# Designing a minibinder against Pseudomonas GrlR

The starting design is a helical minibinder of 81 residues that lies across the β-strands of its target, GrlR, a negative regulator of the type III secretion system from Pseudomonas. All structures and outcomes here are computed predictions, and none has been tested by experiment.

Target sequence: MASGIFHVEFRASTGDYGDGLVVVKDGAVNGGDPHYLYQGEVPKASGDFESKFTVRKYRDGNVNVVGIDNYTLLAKGRVNYENGTIELRGAVENAPQLTIELRGRKIQPAV

Starting binder sequence: SEQARKTEEARRRLEEIRARYEAAGKELSEFEWSILEDALLFYALRGLEQALGSLEFFADSDNPARIEAIREFADVLRELE

Structure prediction before any mutation:
Amino acid sequence: MASGIFHVEFRASTGDYGDGLVVVKDGAVNGGDPHYLYQGEVPKASGDFESKFTVRKYRDGNVNVVGIDNYTLLAKGRVNYENGTIELRGAVENAPQLTIELRGRKIQPAV
Amino acid sequence: SEQARKTEEARRRLEEIRARYEAAGKELSEFEWSILEDALLFYALRGLEQALGSLEFFADSDNPARIEAIREFADVLRELE
């Protein structure tokens, strides 16, 4: 169905790499890693999308792949609920040279 | 500059790849073509290794046309070095 828990890997234009988990349910995306929360929206059906995602630091002690604690990512991507994949590319709002590529795979159903 | 010349040639080669794929009925989505366009941008701004990293990041796919296009364009970029 149009939901799941996804393991996501991301790579920044800086060359840095990270990963995290997101829950996708009813078009809402909520997730994070040990230092950051991710929130945004995706379509409820498989297909291409454009969306904004917020990234917010909730714990000290790390620098994320773009070197900014709180930002909005302006993203274009594709979700496929049939094979459990999500992919996107995005740029940091107000710093378009800072970009992120993301790929994710569903690892568990969401409740 | 030398990087600008390489980038222009890479762009021409990518346009050729896309034309061949469209003529052969090999389908990539607009997002999938954008993977290659972004790799070209990374090549222009950051060089070969960043571009290859971007291509490899999206190479795992169940679309054979994506896998083939990524491999072919990666070879173009290596050739231009």
């Amino acid at each position: 169905m149009a939901s799941g828990i996804f393991h996501v890997e991301f790579r920044a234009s800086t060359g840095d790499y990270g990963d995290g988990l997101v829950v996708v349910k009813d078009g809402a995306v909520n997730g994070g890693d040990p230092h950051y929360l991710y929130q945004g929206e995706v379509p409820k059906a498989s297909g291409d999308f454009e969306s904004k995602f917020t990234v917010r630091k909730y714990r000290d002690g790390n620098v994320n792949v773009v070197g900014i604690d709180n930002y909005t990512l302006l993203a274009k991507g594709r979700v496929n609920y049939e094979n459990g994949t999500i992919e996107l590319r995005g740029a940091v709002e107000n710093a378009p040279q800072l970009t992120i590529e993301l790929r994710g795979r569903k690892i568990q159903p969401a409740v | 500059s030398e990087q600008a010349r390489k980038t222009e040639e890479a762009r021409r080669r990518l346009e050729e790849i896309r034309a061949r794929y469209e003529a052969a009925g090999k389908e990539l989505s607009e997002f999938e073509w954008s993977i290659l366009e972004d790799a070209l941008l990374f090549y222009a701004l950051r060089g070969l290794e960043q571009a290859l990293g971007s291509l490899e990041f999206f190479a795992d796919s169940d679309n054979p046309a994506r896998i083939e296009a990524i491999r072919e364009f990666a070879d173009v970029l290596r050739e231009l070095e």

The binder rests mainly on its second and third helices. From helix 2, F31 lies against the target's K76, G77, R78, E87, L88 and R89. The binder's S34 hydrogen bonds to that same R89, and its D38 forms a salt bridge with it. Farther along this helix, F42 and R46 reach S13 in a target loop.

From helix 3, F57 covers the target's E9, F10, R11, E101, L102 and R103, while its neighbour F58 meets the target's E87, R89 and E101. The binder's Q50 and S54 hydrogen bond to the target's R11 and E101, respectively. Beyond this helix, binder D60 pairs with target R105, binder D62 hydrogen bonds to target N83, and binder R66 pairs with target E87.

Each variant is made from the best design so far and compared with it. Every substitution is in the binder.

1. If I67→V is made, is the predicted binding stronger or weaker? Neither; it is comparable to before. Position 67 lies in helix 4, and neither isoleucine nor the slightly smaller valine keeps up any contact with the target. The starting design remains the best design so far.

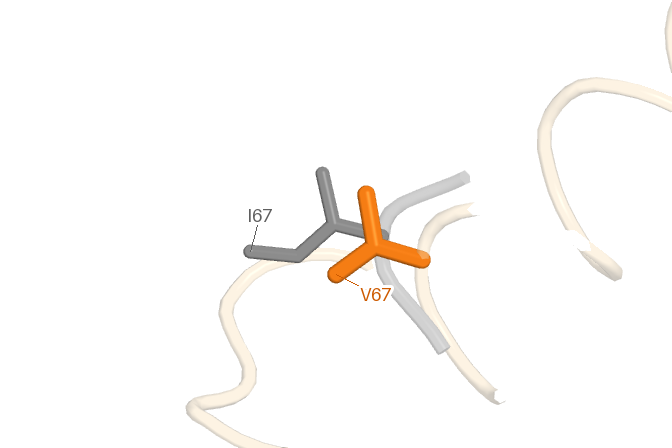
I67→V is shown with no target residue near enough to draw; in the close-ups, the old side chain is gray, the new one orange and any target residues blue. In every panel, a dashed line is a polar contact in that particular model; only those that persist from model to model count as bonds in the text.

2. Does F57→Q hurt or help binding to the target? It is predicted to hurt badly. In helix 3, the phenylalanine ring spreads over two target strands, from E9 to R11 and from E101 to R103, while its backbone hydrogen bonds to R103. With glutamine, the binder can no longer be placed reliably. A flexible, polar side chain probably cannot replace the broad surface that the ring lays against these residues, so F57 stays.

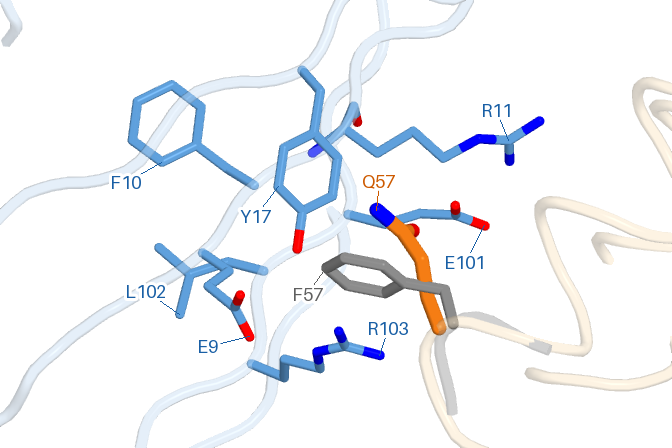
F57→Q, with the variant laid onto the earlier design's pose, is shown among target residues E9, F10, R11, Y17, E101, L102 and R103.

3. Would ordering S54→F give you a better binder than you have now? No, the prediction is a far worse one. This small serine in helix 3 hydrogen bonds to the target's E101, and the phenylalanine variant has no dependable position on the target. The ring cannot donate that hydrogen bond, and it may also be too bulky for the space. The serine is kept.

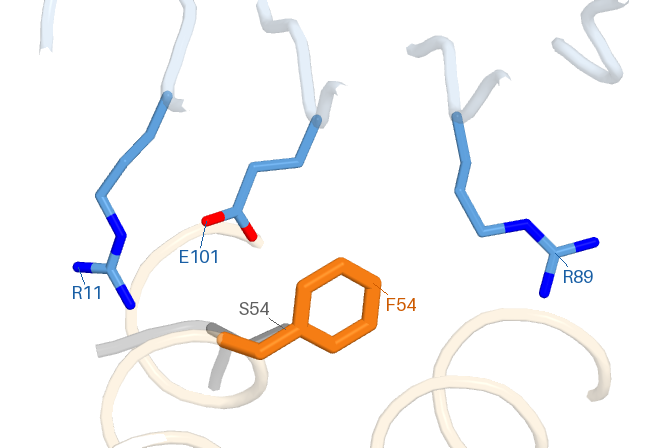
S54→F is shown with target residues R11, R89 and E101.

4. Does S54→Y leave the binder's affinity intact? No, predicted affinity drops steeply. Tyrosine has a hydroxyl that could in principle replace the serine's bond to target E101, yet the binding arrangement again becomes uncertain. That hydroxyl sits at the far end of a large ring. Since both aromatic replacements fail, size is a likely cause, and S54 stays.

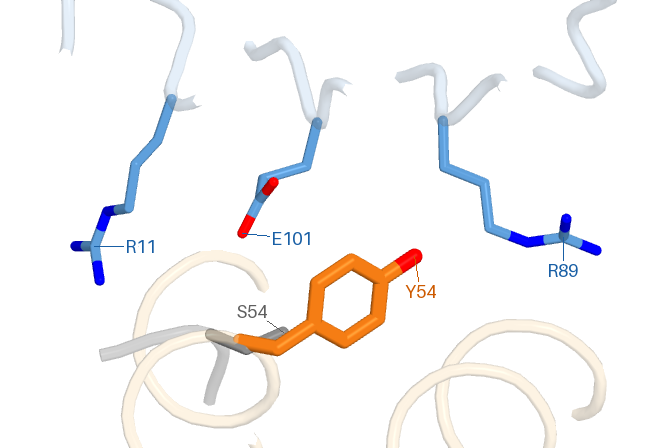
S54→Y appears beside target residues R11, R89 and E101.

5. With F57→S, would you call the result a stronger or a weaker binder? Much weaker, by prediction. Serine removes the ring that lies over the target's R11, E101 and their neighbours, and no convincing complex emerges. A small polar residue fails here as the longer glutamine does, which suggests that the trouble is lost contact surface. The substitution is dropped.

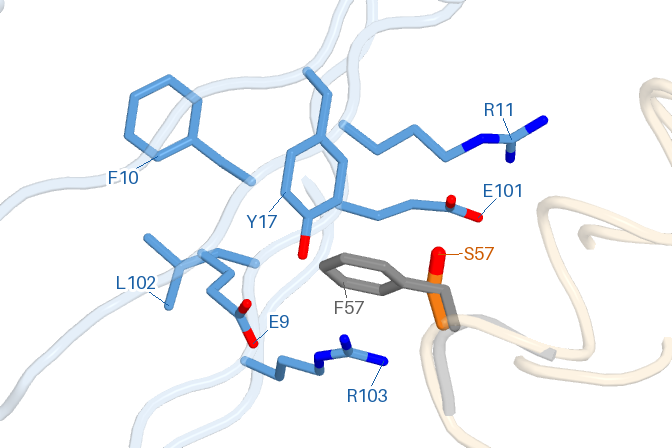
F57→S, superimposed on the earlier design's pose, is shown with target residues E9, F10, R11, Y17, E101, L102 and R103.

6. Is D60→Y a help or a hindrance to binding? A hindrance: the computed binding is worse. The aspartate, in the loop after helix 3, forms a salt bridge with the target's R105. With neutral tyrosine that pairing is impossible, and the binder's placement is in doubt. The charge probably helps hold this loop to the target, though the added bulk could matter too. D60 is retained.

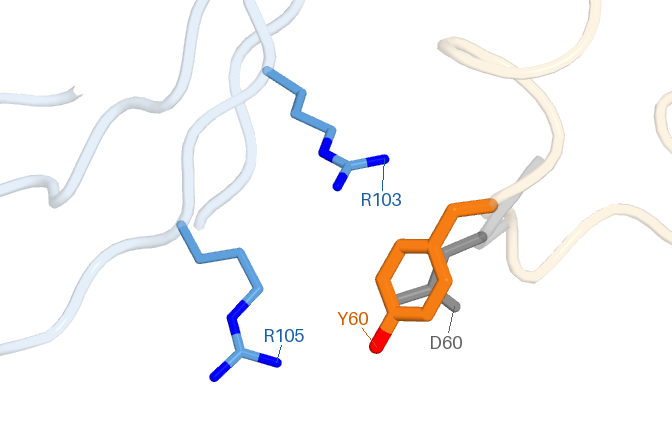
D60→Y is shown with target residues R103 and R105.

7. Would choosing F57→H get you a better binder? No, it is expected to bind far worse. Histidine offers a flat aromatic ring, but a smaller and more polar one, and the phenylalanine's contacts across the two target strands give way to an unsettled pose. Taken with glutamine and serine, this suggests that the patch needs a large nonpolar face, despite its many charged residues. The starting design is still the best design so far.

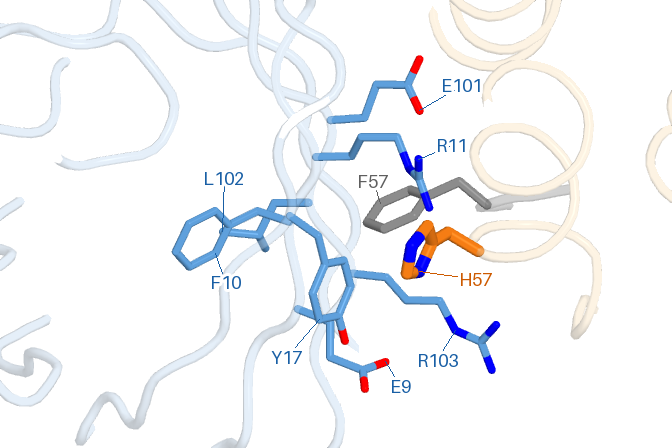
F57→H appears among target residues E9, F10, R11, Y17, E101, L102 and R103.

8. Does affinity survive R46→E unchanged? Yes, predicted affinity is about the same. The arginine in helix 2 hydrogen bonds to the backbone of the target's S13, whereas the glutamate makes no lasting contact. Losing the bond and reversing the charge have little effect, so this contact appears to be dispensable. With nothing gained, R46 stays.

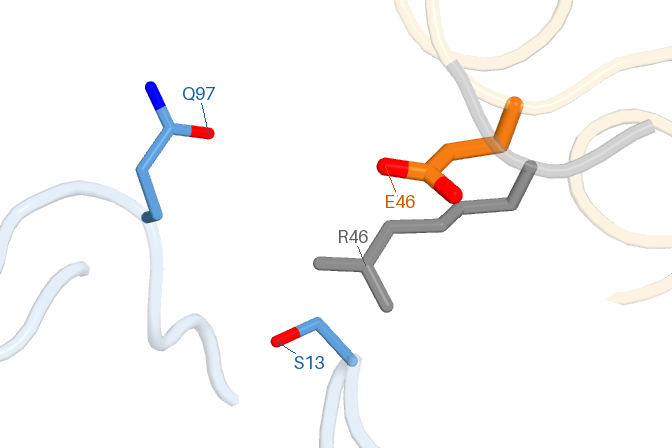
R46→E is shown with target residues S13 and Q97.

9. If R66→F is made, does the binder come out stronger or weaker? Stronger, in the prediction. The arginine in helix 4 forms a salt bridge with the target's E87, which the phenylalanine only grazes. New contacts appear elsewhere: binder S29 hydrogen bonds to target D48, and binder E32 forms a salt bridge with target R78, although it also comes near the like charge of target E87. The gain may therefore come from a change in how the binder sits more than from the ring's own contact. R66→F is carried forward in the best design so far.

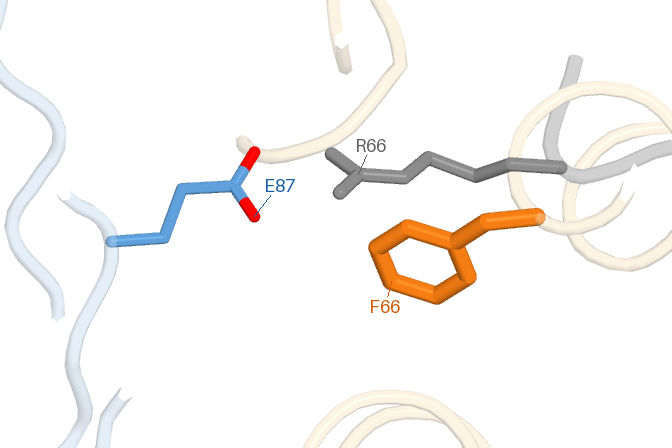
R66→F is shown with target residue E87.

10. Does I35→V help or hurt binding? It hurts the modelled binding severely. In the best design so far, this isoleucine in helix 2 rests against the target's R89, and valine, one carbon smaller, scarcely reaches it. Binder F42, which by now also lies against R89, loses that contact, and binder D62 loses a hydrogen bond to target N80. The unfavorable approach of binder E32 to target E87 goes too, evidently without making up the cost. The isoleucine's extra reach seems to help seat the helix, so I35 is kept.

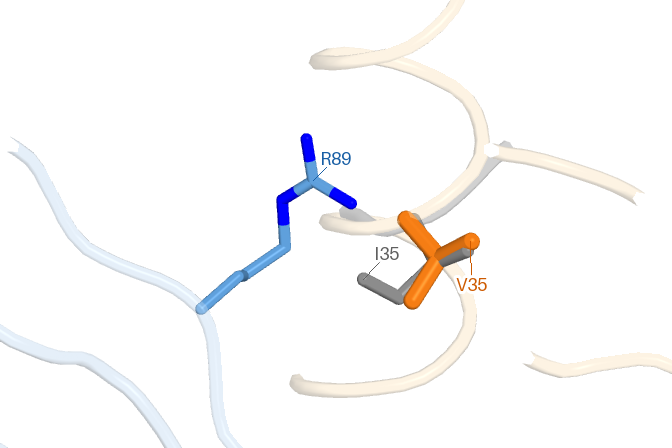
I35→V appears beside target residue R89.

11. Would ordering E30→R improve on the binder you have? No, it gives a far worse predicted binder. The glutamate, at the start of helix 2, hydrogen bonds through its backbone to the target's D48. With arginine, no trustworthy bound position is found. Arginine has the same backbone groups, so that contact alone does not explain the loss. The design carrying only R66→F stands.

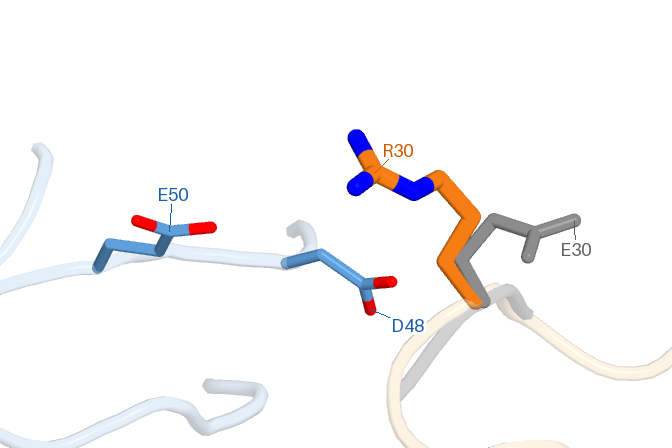
E30→R, with the variant placed on the earlier design's pose, is shown with target residues D48 and E50.

12. Does F42→Q leave affinity where it is? No, predicted affinity actually increases. The phenylalanine in helix 2 leans on the target's R89, while the glutamine makes only glancing contact with it. A polar side chain may be more comfortable beside this charged surface, but no new bond accounts for the gain. The best design so far becomes R66→F + F42→Q.

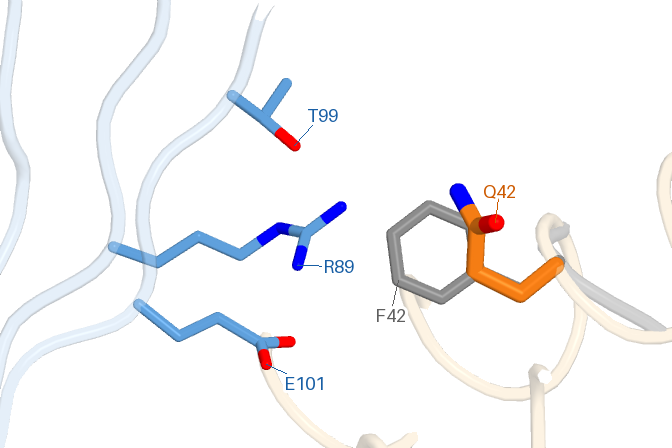
F42→Q is shown with target residues R89, T99 and E101.

13. If E30→R is made on this new background, is the binder stronger or weaker? Neither; its predicted binding is comparable to before. Glutamate and arginine both make the backbone hydrogen bond to target D48. The background differs from that of variant 11 only by F42→Q, which perhaps makes the pose more tolerant, though the contacts do not show how. E30 is retained.

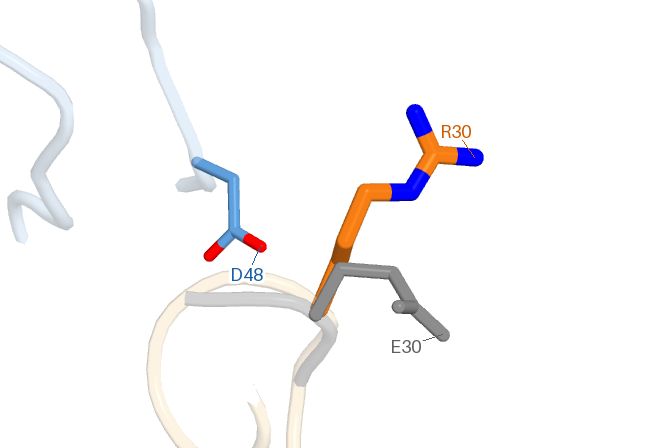
E30→R is shown with target residue D48.

14. Does I67→V, added to R66→F + F42→Q, hurt or help binding? It is predicted to help. Neither residue at position 67 holds a contact with the target, and elsewhere a hydrogen bond from the backbone of binder G53 to target R11 disappears, so the contacts leave the gain unexplained. The same substitution is neutral in variant 1, which suggests that its effect depends on the intervening changes, possibly through how helix 4 fits within the binder. I67→V joins the best design so far.

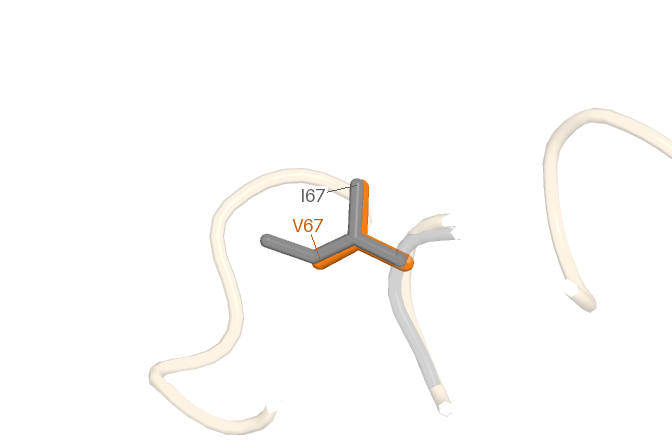
I67→V is shown with no target residue close enough to be drawn.

15. With V67 in place, would ordering E30→R give you a better binder? No, the prediction is an equivalent one. The hydrogen bond to target D48 again survives, as a bond made by the backbone can when the side chain changes. Arginine is tolerated in both backgrounds containing Q42 but improves neither, and it is not adopted.

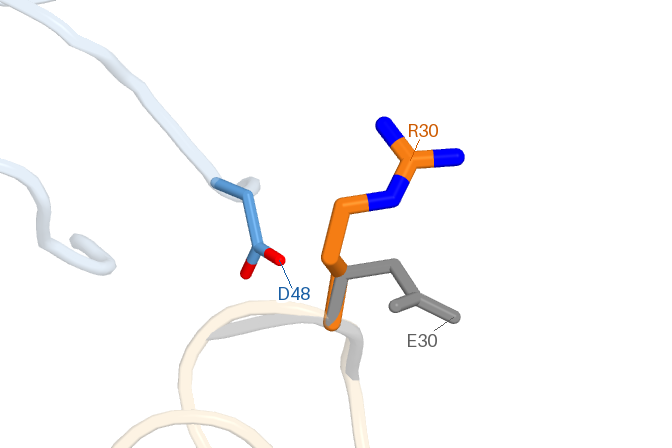
E30→R appears beside target residue D48.

16. Does I17→L leave the binder's affinity intact? Yes, the computed affinity is essentially unchanged. Position 17 lies in helix 1 and has no persistent contact with the target before or after. Exchanging two nonpolar side chains of the same size probably disturbs little, and I17 stays.

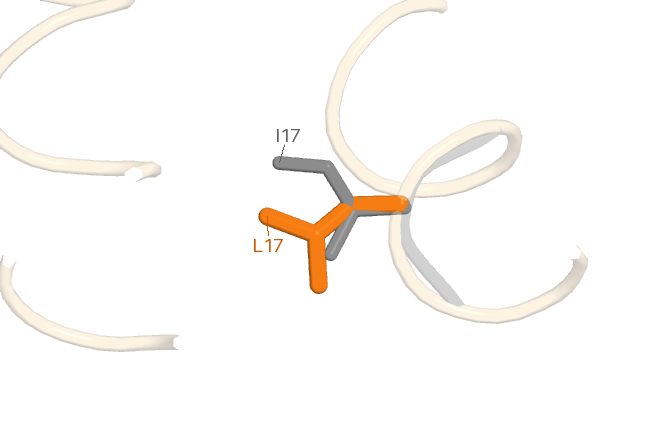
I17→L is shown with no target residue within drawing range.

The best design overall carries F42→Q + R66→F + I67→V. It is predicted to bind far better than the starting design, and its interface is modelled with confidence.

Final binder sequence: SEQARKTEEARRRLEEIRARYEAAGKELSEFEWSILEDALLQYALRGLEQALGSLEFFADSDNPAFVEAIREFADVLRELE

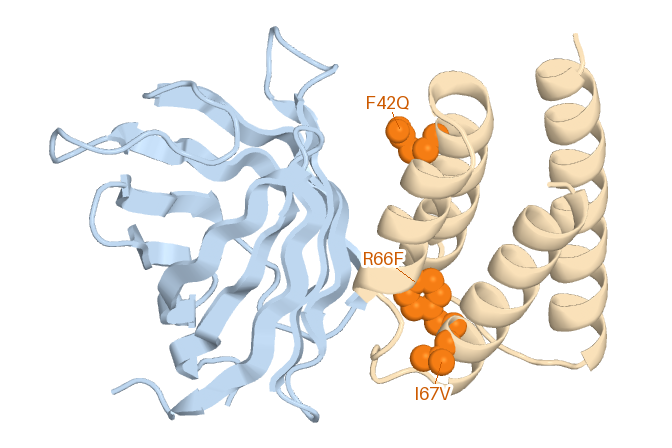
The whole final complex is shown with the target in pale blue, the binder in pale orange and the side chains that differ from the start as orange spheres.

Against this target, the predictions favor nonpolar side chains laid across the strands, with polar partners for the charged residues around them. The clearest case is binder F57, which in the final design covers the target's F10, R11, Y17, E101, L102 and R103. They also favor a small hydrogen bonding residue at binder position 54, facing target R11 and E101, the full reach of isoleucine at position 35, against target R89, and an acidic residue at position 60, opposite target R105.

Other binder residues share the final modelled interface, though no variant tests them. F31 lies over the target's K76 to R78, E87 and L88, and F58 meets its E87 and E101. Among the binder's acids, D38 pairs with target R89, while E32 and D62 pair with target R78. D62 also hydrogen bonds to the target's N80, N83 and T85, and the binder's S29 and S61 bond to target D48 and E87, respectively.

Where the binder ends up making little or no contact, the predictions favor phenylalanine at 66, glutamine at 42 and, once those are present, valine at 67. They give no reason to put arginine at 30, which is neutral at best. They weigh against smaller, polar residues at 57, aromatic bulk at 54, trimming 35 to valine, and trading the charge at 60 for tyrosine.